Mutating a nanobody against a MaoC family dehydratase

Target, a MaoC family dehydratase from Comamonadaceae: MIDKKHIGYAPPPILWDVEKGRIAFFAKVIGLTDPIHTDEAAAKAAGYRGIVAPPTFIFGAPGDSGETMKLIETLEIDLGKVLHGEQRFDFHAPVCAGDTLRFQSKVSDIYDKKGGALEFVVNGTKVTNQLGEHVADLHSVIVVRHG

Starting nanobody: QVQLVESGGGLVQAGDSLRLSCAASGRTFSIRVMAWFRQAPGKEREFVAAIDRKFDSTYYADSVRGRFTISKDNAKNTVNLRMNSLKSEDTAIYYCAATTKRLILDLTGPEEYNYWGQGTQVTVSS

The two are predicted to dock like this:
Amino acid sequence: MIDKKHIGYAPPPILWDVEKGRIAFFAKVIGLTDPIHTDEAAAKAAGYRGIVAPPTFIFGAPGDSGETMKLIETLEIDLGKVLHGEQRFDFHAPVCAGDTLRFQSKVSDIYDKKGGALEFVVNGTKVTNQLGEHVADLHSVIVVRHG
Amino acid sequence: QVQLVESGGGLVQAGDSLRLSCAASGRTFSIRVMAWFRQAPGKEREFVAAIDRKFDSTYYADSVRGRFTISKDNAKNTVNLRMNSLKSEDTAIYYCAATTKRLILDLTGPEEYNYWGQGTQVTVSS
């Protein structure tokens, strides 16, 4: 059983510099053709500070996966017992090349169902950028099956 | 291409305060986070405090939270550690560290830091 003392646990944040090459590559892989995703001059002409990541870019961000692994390690969860849990993203501001993103997680709840056969860890991650803007909220539930 | 030099260590009494400084030189614009670690005799090097460059956020080990304050002076390229209410268990060699990594997964981990100072001894007598 996961120790409920971890409710409220907020690890030090993950810090990530967003590089234009990574945005441009992602945009090409998913078939986007708008030049704001690949051409800096086009992005600046459209009013952005650099080439623009599509919102889905943050799904694969190392900050998101890194937070999940930090929780698994800290809470001493057996990775072999982890089921696919819920994940939801709310987007509030664009991500542009040259941004630095700060991923700050907090465990909001730990509970069980079916007499402890299923345990749930509810985690929220606030993402901010170097301008102090609230970029996104990442919501996840890690499900652990014991039996 | 980054050099770090610590200063301010010494012998003090329990309950005293002490201020450590770390001067960075070289390609300092590339530094993302600066931190203090310490190593007591016979123990592993442990995280003390860190300050990030872009968000001005500070982070502390639980053992020092509320007693130690990390701060920076960008004009002098220095990071300081004010240590109040010192205890005998704070006795250690204190190391300044810096990282230039573009992705920092665990700023409390010594493996994240690619530049280190030589260390400065802090001894707290009862």
């Amino acid at each position: 059983m996961i120790d409920k003392k971890h409710i409220g646990y907020a690890p030090p944040p993950i810090l990530w510099d967003v590089e234009k090459g990574r945005i441009a590559f992602f945009a090409k892989v998913i078939g986007l053709t708008d030049p704001i995703h690949t051409d800096e001059a086009a992005a600046k002409a459209a009013g952005y500070r650099g080439i623009v990541a599509p919102p889905t870019f943050i799904f694969g961000a190392p900050g998101d996966s890194g937070e999940t692994m930090k929780l698994i390690e800290t809470l001493e969860i057996d990775l072999g017992k982890v089921l696919h849990g819920e994940q939801r993203f709310d987007f509030h501001a664009p991500v542009c090349a040259g941004d630095t993103l700060r991923f700050q997680s907090k465990v909001s709840d730990i509970y069980d169902k079916k007499g402890g056969a299923l345990e749930f860890v509810v985690n929220g991650t606030k993402v901010t950028n170097q301008l102090g803007e609230h970029v996104a909220d990442l919501h996840s539930v890690i499900v652990v099956r014991h039996g | 291409q980054v050099q770090l030099v610590e200063s301010g260590g010494g012998l003090v009494q329990a309950g005293d305060s002490l201020r450590l400084s770390c001067a960075a030189s070289g390609r300092t614009f590339s530094i993302r986070v600066m931190a203090w670690f310490r190593q007591a005799p016979g123990k592993e090097r442990e995280f003390v405090a860190a300050i990030d460059r872009k968000f001005d956020s500070t982070y502390y080990a639980d053992s020092v939270r509320g007693r130690f304050t990390i701060s920076k002076d960008n004009a002098k390229n220095t990071v300081n550690l004010r240590m109040n209410s010192l205890k005998s268990e704070d006795t250690a060699i204190y190391y300044c560290a810096a990282t230039t990594k573009r992705l920092i997964l665990d700023l409390t981990g010594p493996e994240e830091y690619n530049y280190w100072g030589q260390g400065t001894q802090v001894t707290v007598s009862s």

The site centred on a target strand running from I14 to D17, which the binder's CDR3 met through backbone hydrogen bonds. CDR1 reached target D17, while CDR2 lay across target L15, T100, R102, N129 and Q130. Numbering is sequential along each chain rather than by an antibody scheme, and both starting chains had an R102. All structures and binding changes were computed, not measured in the lab.

Step 1. The binder with I104->M and L105->Y was predicted to fall far short of its parent, the starting design. In CDR3, I104 had lain against target L15 and paired with its backbone, while L105 had touched target I14 and hydrogen-bonded through its backbone to K70. The variant could not be placed reliably, perhaps because the new shapes fitted this strand poorly.

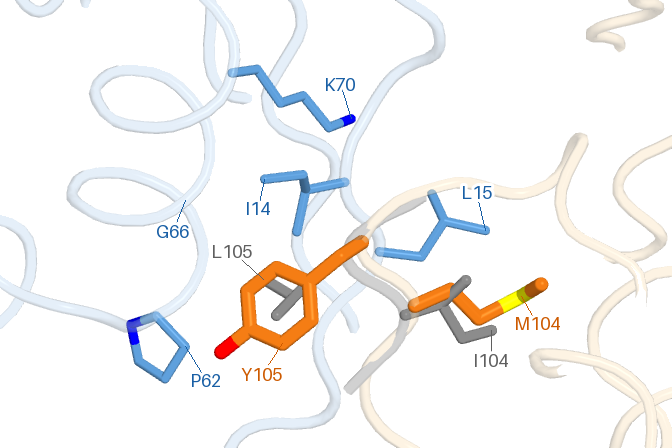
I104->M and L105->Y near target I14, L15 and K70, with old side chains gray, new ones orange and target residues blue. Here and below, any dashes link polar atoms that lie close in one sampled model; the description keeps to bonds found in a majority of the models.

Step 2. R32->N and F55->D were predicted to make binding much weaker than the parent's. R32 in CDR1 had formed a salt bridge with target D17, and F55 in CDR2 had covered the patch around target L15 and T100. No dependable pose emerged. Losing the bridge or replacing a well-packed ring with a charge could each have been costly.

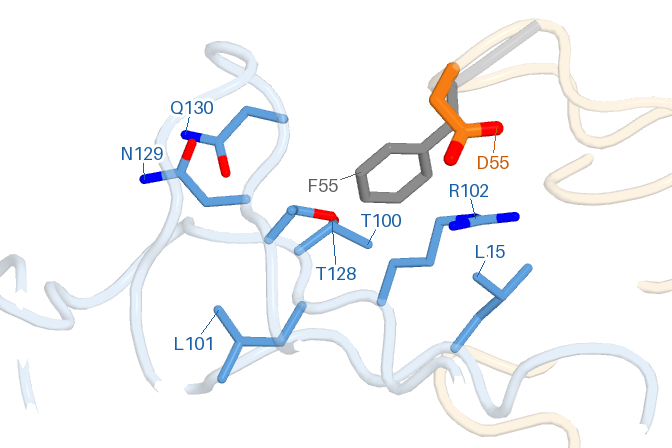
F55->D, laid onto the parent's pose, near target L15, T100, R102, N129 and Q130.

Step 3. For V33->T and K54->F, the computed call was far worse. V33 in CDR1 had only grazed target L15, and K54 in CDR2 had hydrogen-bonded to target T100. A phenylalanine side chain cannot make such a bond, but the variant's placement was too uncertain to establish a cause.

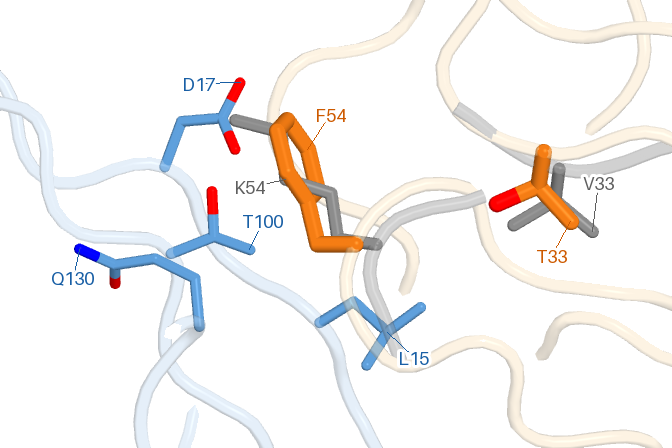
V33->T and K54->F near target L15, D17, T100 and Q130.

Step 4. The binder with R32->S, D52->E and R102->K was predicted to outbind the parent. S32 gave up the bridge to target D17, and K102 in CDR3 lost one to target E19 while keeping the backbone bond to D17. In CDR2, E52 stayed against target L15 and gained a salt bridge with target R102. Glutamate's extra reach may have outweighed the losses, though it was not tested alone. This variant became the parent.

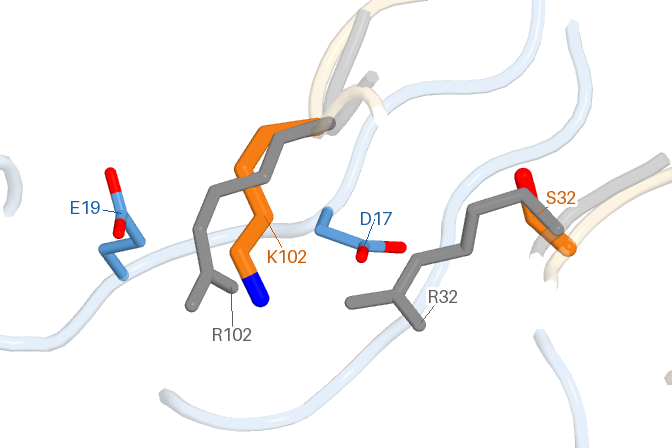
R32->S and R102->K beside target D17 and E19.

Step 5. K102->Y and L107->I left the binder far less potent than the parent in the prediction. Y102 retained the contacts with target D17. However, L107 in CDR3 had rested on target P12 and P13, whereas isoleucine only brushed P12, and binder E52 lost its packing against target R102. Branching close to the backbone may have suited the proline surface poorly.

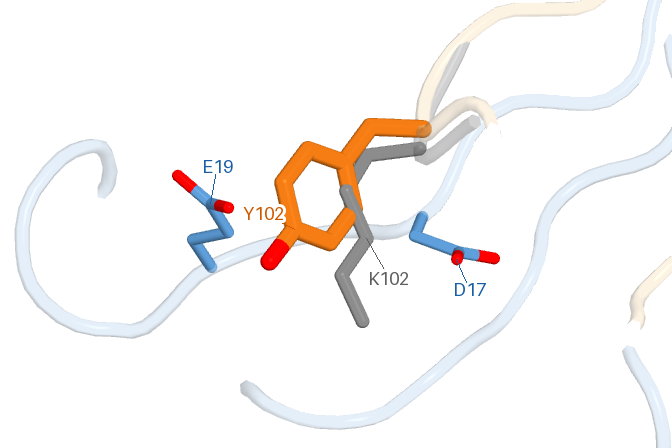
K102->Y beside target D17 and E19.

Step 6. For S32->R, S57->E and L107->P, the predicted verdict was much worse. R32 recovered its bridge to target D17, and position 57 in CDR2 exchanged a hydrogen bond to target R102 for packing. P107 scarcely reached target P12 and P13, although binder D106 now met P12. As in step 5, losing leucine's cover of the prolines was a plausible cause.

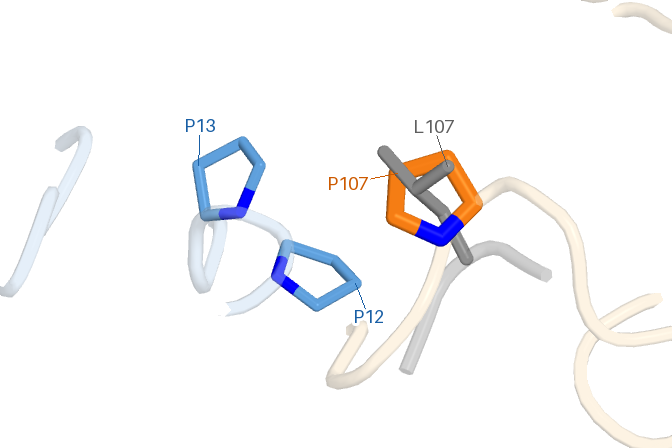
L107->P beside target P12 and P13.

Step 7. The binder with S57->E and K102->R roughly matched the parent in predicted binding. E57 leaned on target R102 in place of serine's hydrogen bond, and binder R102 regained the salt bridge with target E19. Exposed charge pairs often yield little because both partners must shed water, which may have applied here. The parent was kept.

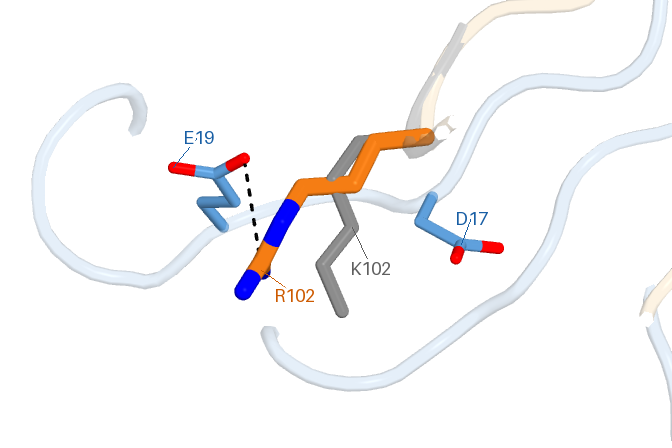
K102->R beside target D17 and E19.

Step 8. R53->I and S57->E were predicted to make the binder more potent than the parent. E57 again lay against target R102, while neither residue at CDR2 position 53 held a lasting target contact. The contacts therefore did not explain the gain, although less positive charge near a target arginine might have helped. Both mutations were carried forward.

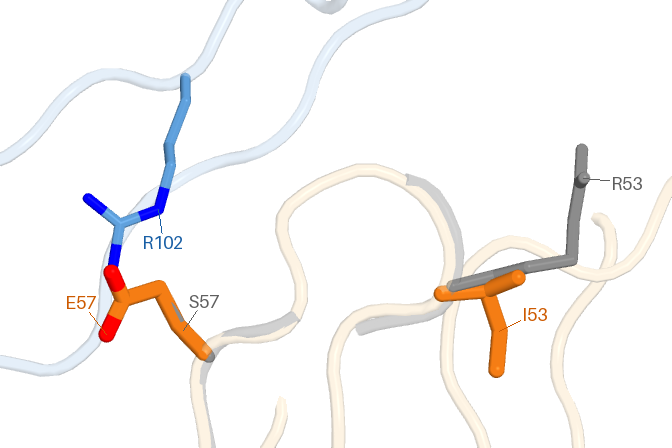
R53->I and S57->E with target R102.

Step 9. For S32->R and K54->R, the computed call was better. R32 restored the salt bridge to target D17, where serine had made no steady contact. R54 kept the hydrogen bond to target T100 and shifted its packing from T100 to Q130. Arginine's reach could have helped at either position, and the pair entered the parent together.

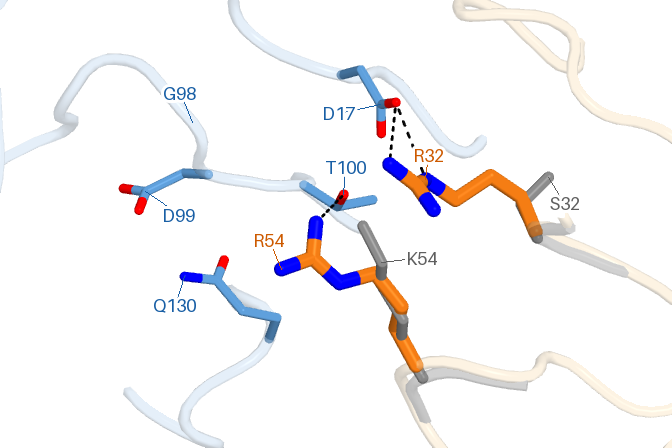
S32->R and K54->R near target D17, T100 and Q130.

Step 10. The binder with F55->W, E57->N and I104->L was predicted to underperform the parent by a wide margin. W55 hydrogen-bonded to target T100 but lost L15, R102 and N129. N57 only skimmed target R102 and Q130, and L104 kept its backbone bond to target L15 without the packing. Binder R32, E52 and R54 also lost contacts, suggesting a broad disturbance that a new bridge from K102 to target E19 could not offset.

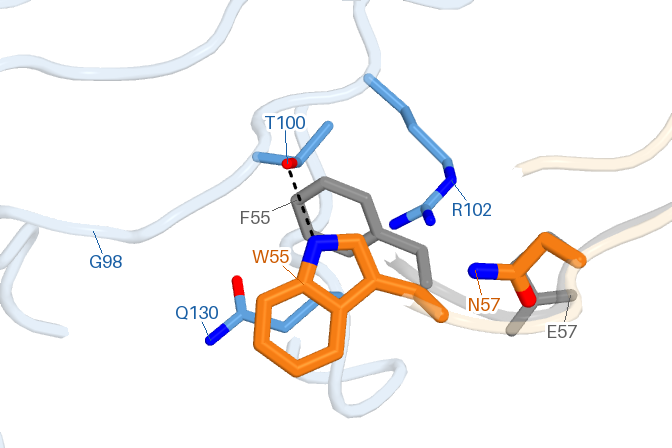
F55->W and E57->N near target T100, R102 and Q130, with the parent laid onto the new pose.

Step 11. E52->T, R54->D and Y59->W weakened modelled binding relative to the parent. T52 still touched target L15 but lost the bridge to target R102, which binder E57 took up. D54 lost the hydrogen bond to target T100. In the same loop, W59 kept target P12 and P13 and added Q104, apparently too little to compensate for the shorter side chains.

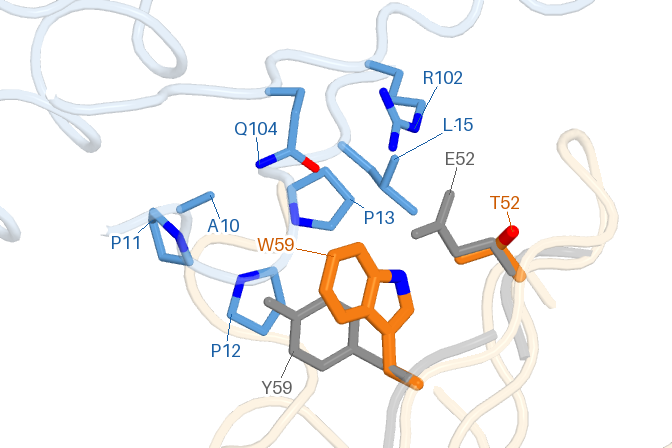
E52->T and Y59->W near target P12, P13, L15, R102 and Q104.

Step 12. For Y59->F and L105->S, the prediction was little difference. F59 held target P13, but both it and binder L107 lost P12. S105 gave up leucine's packing on target I14 and made a backbone hydrogen bond to target K70. The tyrosine hydroxyl and this leucine thus seemed dispensable, at least together. The parent was retained.

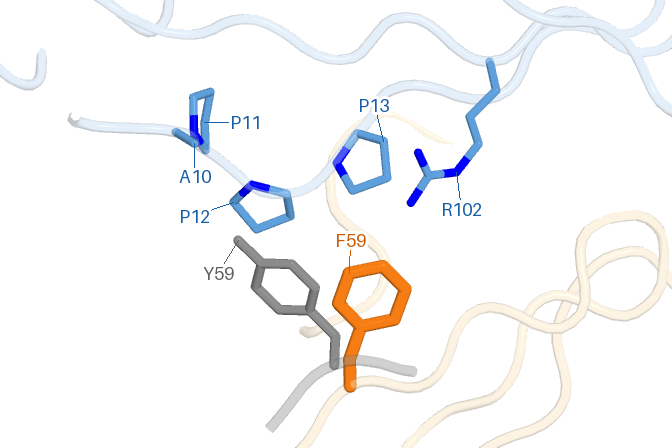
Y59->F near target P12, P13 and R102.

Step 13. The binder with F55->Y and Y59->T fell far below the parent in predicted binding. Y55 kept most of the ring's packing and added hydrogen bonds to the surrounding target backbone, and binder K102 gained a bridge to target E19. Yet T59 let go of target P12 and P13, and R54 left target Q130. Losing the ring at 59, or burying a hydroxyl at 55, may have cost more than the new bonds returned.

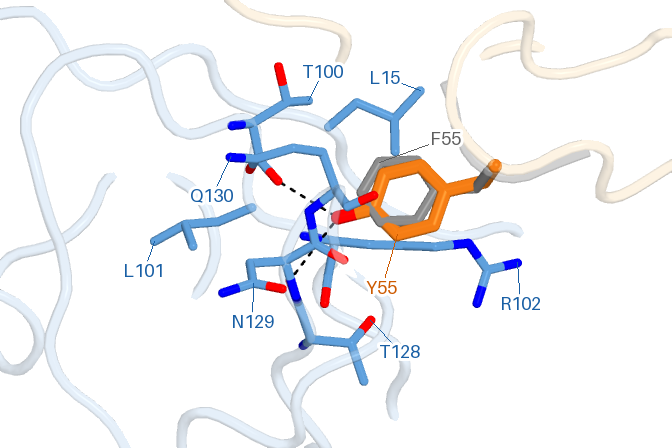
F55->Y among target L15, T100, R102, T128, N129 and Q130.

Step 14. E57->W and Y59->V were predicted to render the binder much less potent than the parent. W57 spread from target R102 onto L15, L101 and N129, and binder L107 reached L15. However, E52 lost its bridge to target R102, R54 lost target Q130, and V59 kept only P13 of the two target prolines. The bulky indole may have displaced a useful charge pair, although the ring at 59 was also missing again.

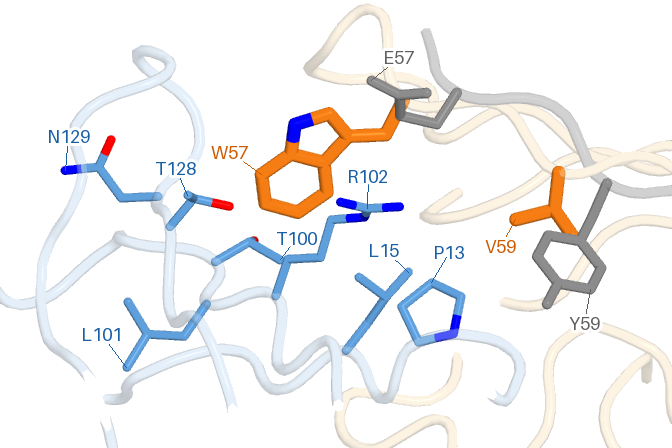
E57->W and Y59->V near target P13, L15, R102 and N129.

Step 15. For F55->W and D106->G, the computed verdict was far worse. F55 had fitted among target L15, T100, R102, N129 and Q130, while D106 in CDR3 had no stable target contact. The variant had no trustworthy pose. Tryptophan may have been too large, or glycine may have loosened the loop.

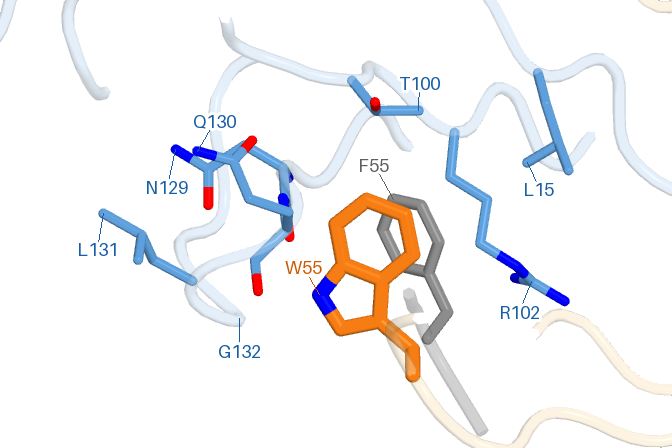
F55->W, laid onto the parent's pose, near target L15, T100, R102 and Q130.

The best design came from step 9 and was predicted to bind far better than the start. It carried D52->E, R53->I, K54->R, S57->E and R102->K, with R32 restored.

Final nanobody: QVQLVESGGGLVQAGDSLRLSCAASGRTFSIRVMAWFRQAPGKEREFVAAIEIRFDETYYADSVRGRFTISKDNAKNTVNLRMNSLKSEDTAIYYCAATTKKLILDLTGPEEYNYWGQGTQVTVSS

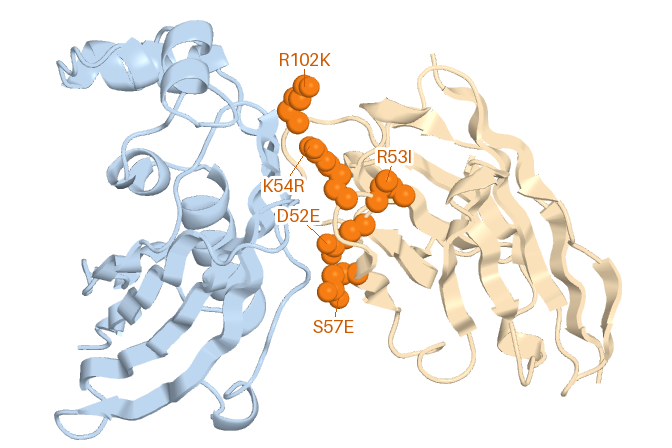
The final complex, with the target pale blue, the binder pale orange and side chains that differ from the start as orange spheres.

Because mutations always came in groups, the preferences at single positions remained inferences. The predictions favored a CDR3 whose backbone paired with target D17 and L15, with lysine or arginine at 102 and isoleucine at 104. Around that pairing, binder L103 sat on target W16 and P62, and L107 covered target P12 and P13. In CDR2 they favored phenylalanine at 55, an aromatic ring at 59, and glutamates at 52 and 57 facing target R102, alongside isoleucine at 53. Arginines at 32 and 54 served target D17 and T100, while position 105 appeared more tolerant.

The predictions disfavored variants that enlarged F55 or made it polar, put a small residue at 59 or a bulky one at 57, or replaced I104 or L107, even with an isomer. Extra contacts did not rescue predicted binding when the existing fit was disturbed.